Sequence variants of a minibinder against a Selenomonadaceae beta-D-galactosidase

The site on this beta-D-galactosidase from Selenomonadaceae posed a problem of mixed chemistry. A binder had to cover aromatic and aliphatic side chains on beta strands while accommodating polar groups among them and loops bearing both positive and negative charges. Every structure and effect described here came from computational prediction, not from measurement.

The target sequence, possibly one domain of the enzyme, was: MVLGKIKEVSSGFTKFPEAIRKALFFLAEHNFNEMKDGTYPIDGKNSYAILQRYTTRLPESGKPEAHRQYVDIQYMVRGQEELGWCPLNPELIEVAPYDIDKDIVFYERLVPGSSVVLDEGTFAVLYPADVHRPCGSLDGKLAPVTKVVVKIAVDYIK

The starting 64-residue binder was: QRVKTFDELYAEAEALAKRAEARYGLKGNDEKSIEVRGNWHVLNGAPDEAQLESIIDQARELLQ

The binder's second helix lay across the strands, with I34 and R37 against target Y48 and H41 against target I50, V149 and K151. Its flanking loops and third helix extended the interface. Each mutant was built from, and compared with, the best design up to that point, called the current lead.

The first mutant, N44E/A46R, changed two loosely engaged binder residues: N44, at the end of the second helix near target K102, I104 and F106, and A46, in the following loop near target R57. It ranked better and became the current lead. E44 rested against target K102, while R46 hydrogen-bonded through its backbone to target R57 and also bonded to the backbone of target S61. Binder H41 gained a hydrogen bond to target Q52. Firmer anchoring of the loop may have helped, although neither mutation was tested alone.

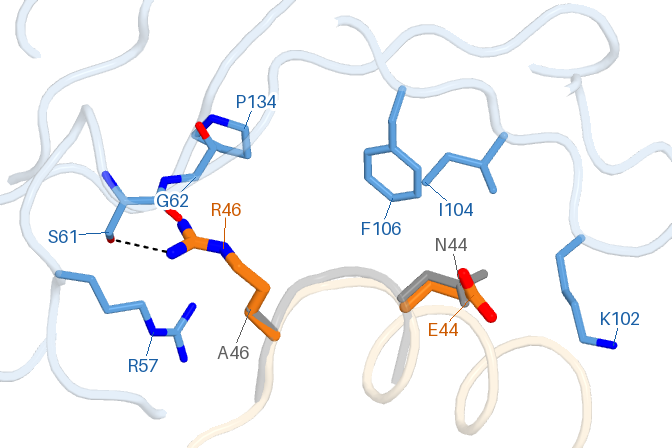
N44E/A46R is shown near target R57, S61 and K102, with old side chains gray, new ones orange and target residues blue. Only one of the repeated predictions is pictured each time, with dashes for its possible hydrogen bonds; the description keeps to bonds found in a majority of the models.

H41D/V42Y/D48Y/S54R altered H41, which touched target I50, V149 and Q52; V42, also against Q52; D48, which met target Y54 and the T55 backbone; and S54, which grazed target D37. The mutant ranked far worse and could not be placed reliably. A carboxylate against nonpolar strand residues or crowding by the tyrosines could have been responsible.

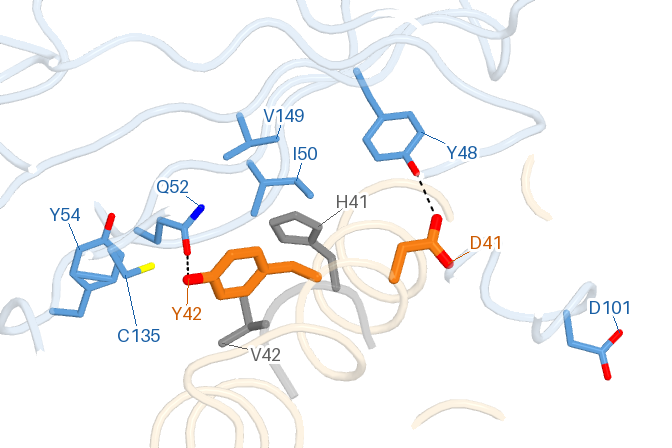
H41D and V42Y are shown with target I50, Q52, Y54 and V149.

E44L replaced the binder glutamate lying against target K102. This was predicted to improve binding, and the leucine was carried forward. It touched the same lysine, which suggested that packing along the lysine's hydrocarbon stem mattered more here than offering an opposite charge.

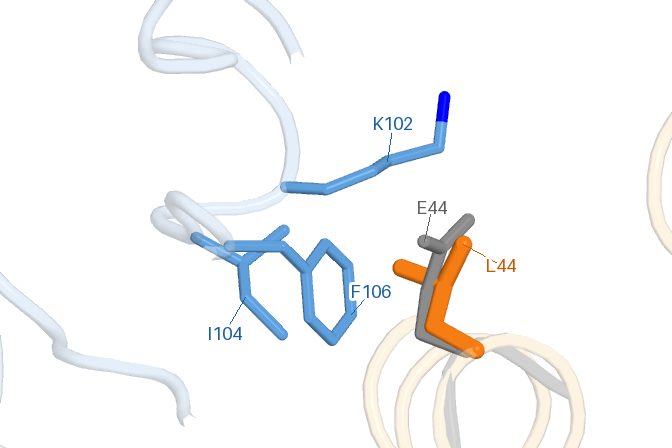
E44L is shown beside target K102, I104 and F106.

N29D/G45N changed two binder loops, where N29 touched target K45 and hydrogen-bonded to its backbone, and the G45 backbone bonded to target R57. The ranking hardly moved, so the current lead stayed. D29 still touched the lysine without the hydrogen bond, and N45 only brushed target R57, E65 and P134. An added bond from binder R46 to target S61 may have offset these losses.

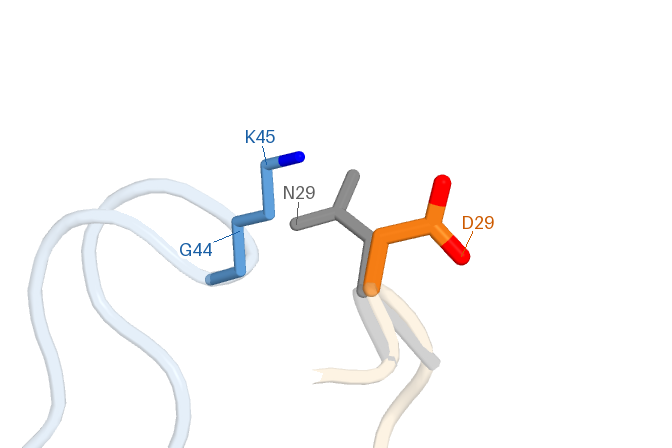
N29D from the double mutant is shown with target G44 and K45.

N29D was then made alone, again replacing the asparagine bonded to the backbone of target K45. Predicted binding was essentially unchanged, and the mutant was set aside. The aspartate formed a salt bridge with that lysine, apparently an even exchange for the hydrogen bond, as is plausible where water competes for both charges.

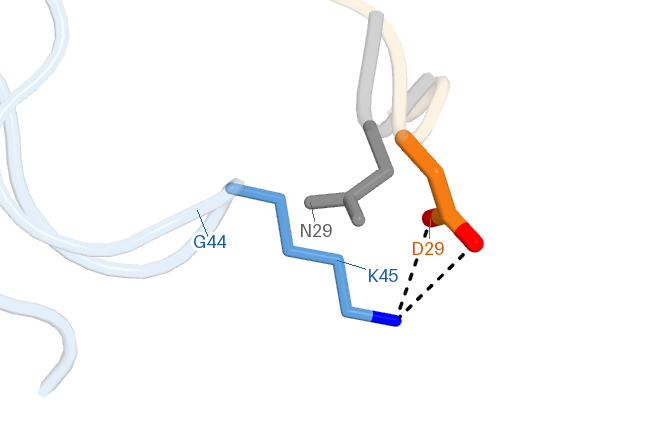
The single mutation N29D is shown with target G44 and K45.

N29D/E31P/E35H/G45N combined the loop mutations facing target K45 and R57 with changes to two second-helix glutamates, E31 and E35, which had only skimmed target P41 and T39. The modelled interaction got stronger, and all four mutations entered the current lead. D29 formed its salt bridge, H35 lay against target T39, and N45 hydrogen-bonded to target E65 while keeping the backbone bond to target R57. Binder K27 also gained bonds to target Q69 and the I100 backbone. P31 made no lasting contact, although proline can stabilize the start of a helix. Since N29D/G45N had been neutral, the gain probably required one or both helix mutations.

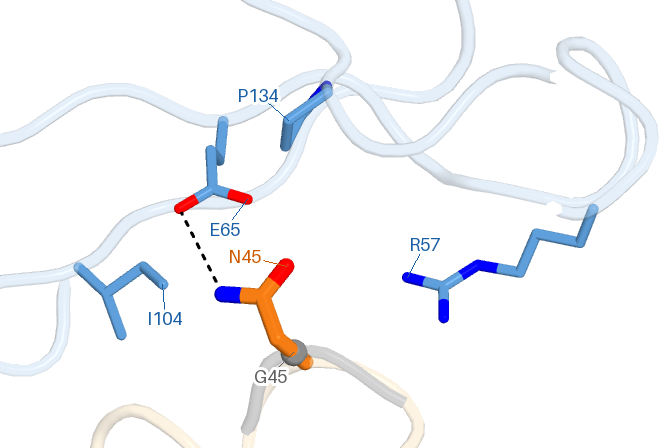
G45N is shown among target R57, E65, I104 and P134.

N45D/R46N replaced the binder loop pair that bonded to target R57, S61 and E65. The mutant was predicted to bind far more weakly. The binder shifted, and neither new residue held a contact. Aspartate may have been repelled by target E65, and asparagine may have been too short to stand in for arginine.

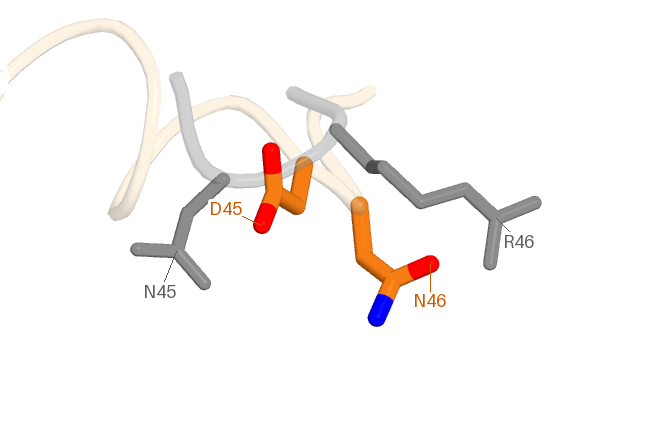
N45D/R46N is shown with the old binder laid onto the new pose and no target residue close enough to draw.

W40E/L44D put acids in place of the two hydrophobic binder residues against target K102. It ranked far worse. The binder moved, neither acid found a stable partner, and binder R46 lost contacts with target S61. As with E44L, the lysine seemed to favor nonpolar cover over negative charge.

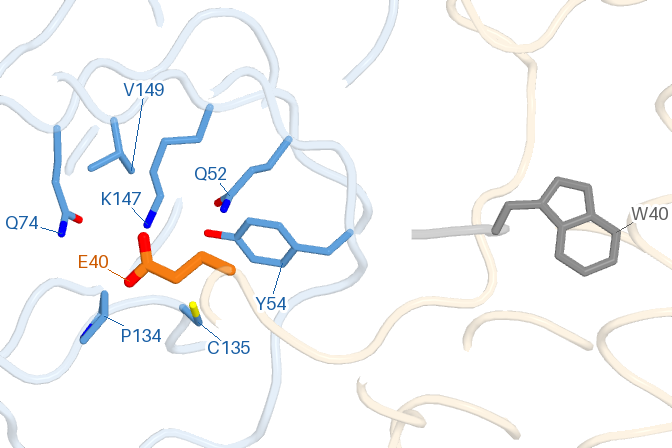
W40E is shown near target Q52, Y54 and V149, with the old binder laid onto the new pose.

E21P/L26Y/H41Y/Q58V changed binder L26, against target D101, and H41, against target I50, Q52 and V149, along with E21 and Q58, which lightly touched target K102 and the region around G38, respectively. The modelled interaction became much weaker, with no dependable pose. Proline could have disrupted the first helix, or tyrosine could have overfilled the histidine's space.

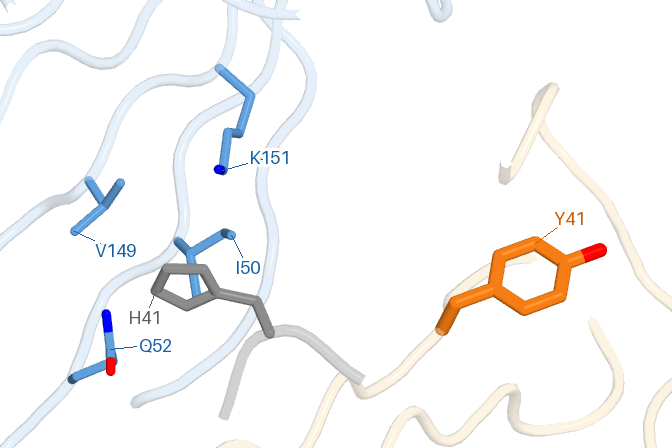
H41Y is shown with target I50, Q52, V149 and K151, with the mutant laid onto the earlier pose.

L26G/K27R altered the binder loop covering target D101, from which K27 also bonded to target Q69 and the I100 backbone. The pair was predicted to impair binding. Neither replacement kept a steady contact, perhaps because glycine removed packing and loosened the loop that presented the basic side chain.

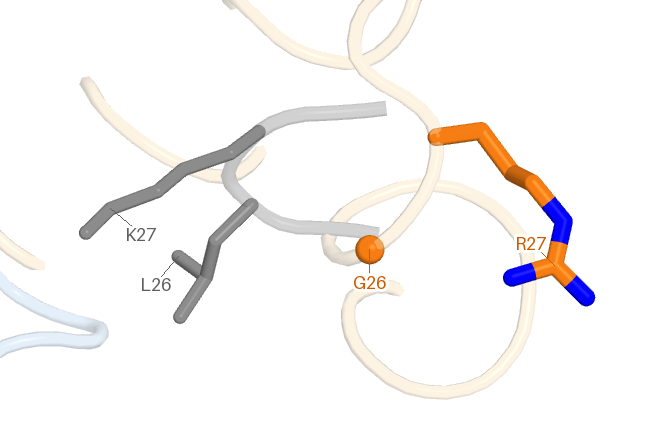
L26G/K27R is shown with the old binder laid onto the new pose and no target residue within drawing range.

R37W/R46M exchanged two binder arginines, R37 against target Y48 and Y70, and R46 against target R57 and S61. This mutant ranked far worse. W37 kept target Y48 and reached K102 and D103 but lost Y70, while M46 retained packing without the hydrogen bonds. Nonpolar bulk apparently could not replace what one or both arginines supplied, even though it removed a positive charge close to target R57.

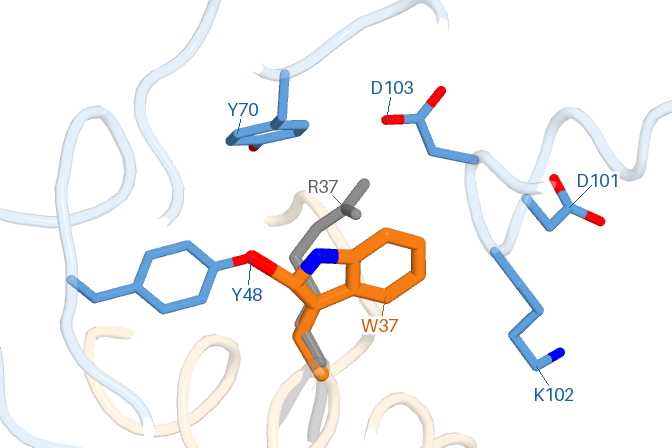
R37W is shown with target Y48, Y70, K102 and D103.

H35E/R37G/R46F/Q51Y changed the same arginines together with binder H35, on target T39, and Q51, on target Y54. Predicted binding fell sharply, and no trustworthy arrangement emerged. With so many contacts altered together, the cause could not be assigned.

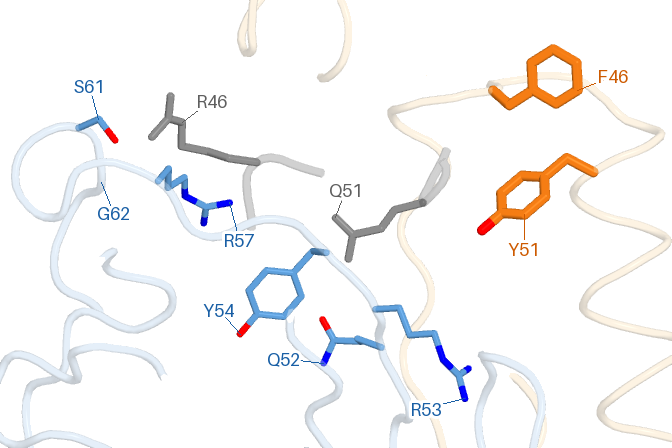
R46F and Q51Y are shown near target Y54, R57 and S61, with the mutant laid onto the earlier pose.

W40N replaced only the binder tryptophan lying against target K102. That was enough to make the design rank far worse, with its position on the target uncertain. The broad indole ring probably provided packing that a small polar side chain could not, consistent with the mutant containing W40E.

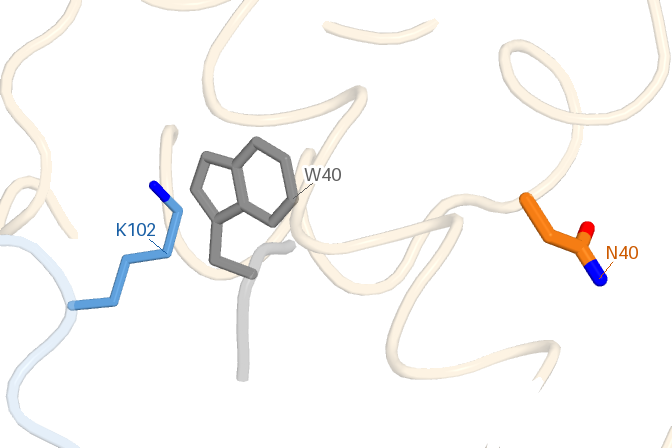
W40N is shown beside target K102, with the mutant laid onto the earlier pose.

G38Y/V42M enlarged two residues of the binder's second helix, G38, just touching target T39 and I50, and V42, against target Q52. Much weaker binding was predicted, without a reliable pose. The larger side chains may have held the helix away from the strands.

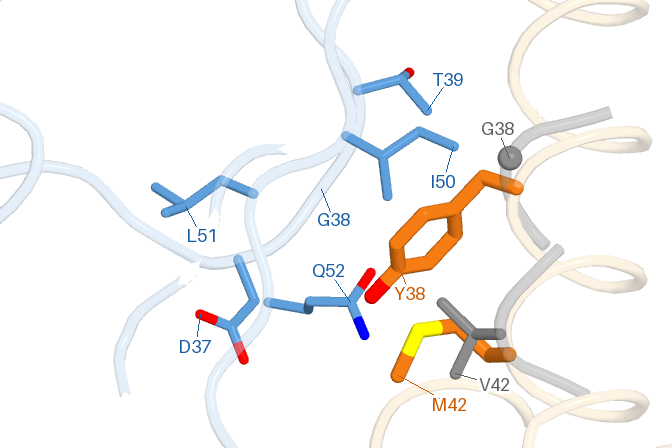
G38Y/V42M is shown with target T39, I50 and Q52.

R37G/R46K removed the binder side chain lying on target Y48 and Y70 and substituted lysine for the arginine at target R57 and S61. The mutant ranked far worse and had no well-defined placement. Glycine could have cost both packing and helix stability, so whether lysine alone would serve at position 46 remained open.

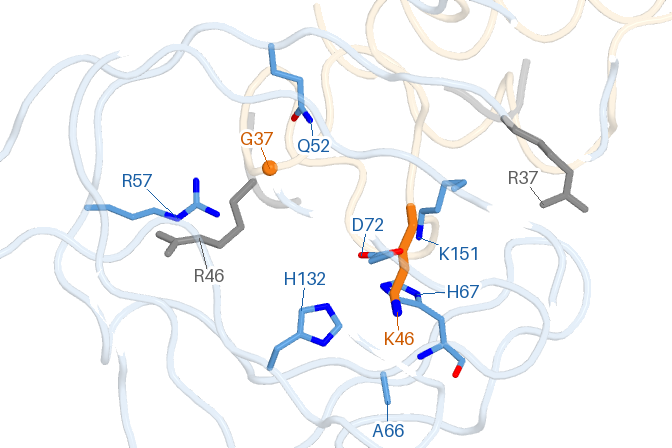
R37G/R46K is shown near target Q52, R57 and K151, with the mutant laid onto the earlier pose.

H41S/Q58R shortened the binder histidine at target I50, Q52 and V149 and changed the peripheral glutamine near target D37, G38 and T39. The modelled interaction weakened greatly, leaving no credible pose. Loss of the histidine's fit seemed the likelier cause, although it was not isolated.

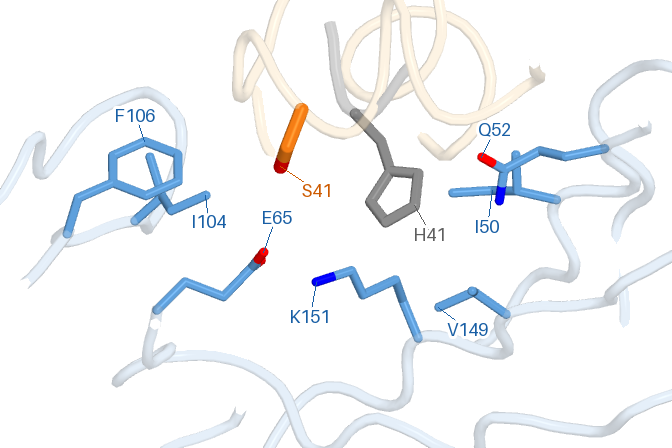
H41S is shown with target I50, Q52 and V149, with the mutant laid onto the earlier pose.

The best design overall carried N29D/E31P/E35H/N44L/G45N/A46R relative to the start. It ranked far better than the starting binder and had a confidently predicted interface. Its sequence was: QRVKTFDELYAEAEALAKRAEARYGLKGDDPKSIHVRGNWHVLLNRPDEAQLESIIDQARELLQ

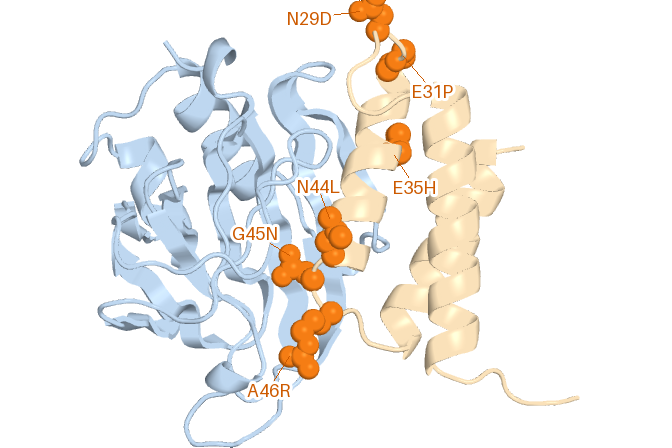
The final complex is shown with the target pale blue, the binder pale orange and side chains that differ from the start as orange spheres.

Taken together, the predictions favored a helix lying close against the target's strands, held by hydrogen-bonding loops on either side. The clearest evidence, from single mutations, supported tryptophan at binder position 40 and leucine at 44, both covering target K102. Combined mutations pointed to R37 against target Y48 and Y70, H41 for packing on target I50 and V149 while bonding to Q52, and compact residues at binder positions 38 and 42. Binder I34, never varied, and H35 extended this face over target T39.

In the binder's loops, the favored arrangement placed L26 and K27 at target D101, and N45 and R46 within hydrogen-bonding reach of target E65, R57 and S61. Binder position 29 accepted either asparagine or aspartate. The predictions argued against small polar or acidic residues at binder position 40 and, less directly, against acids at 41, 44 or 45, added bulk at 38 and 42, and replacement of H41, R37 or R46.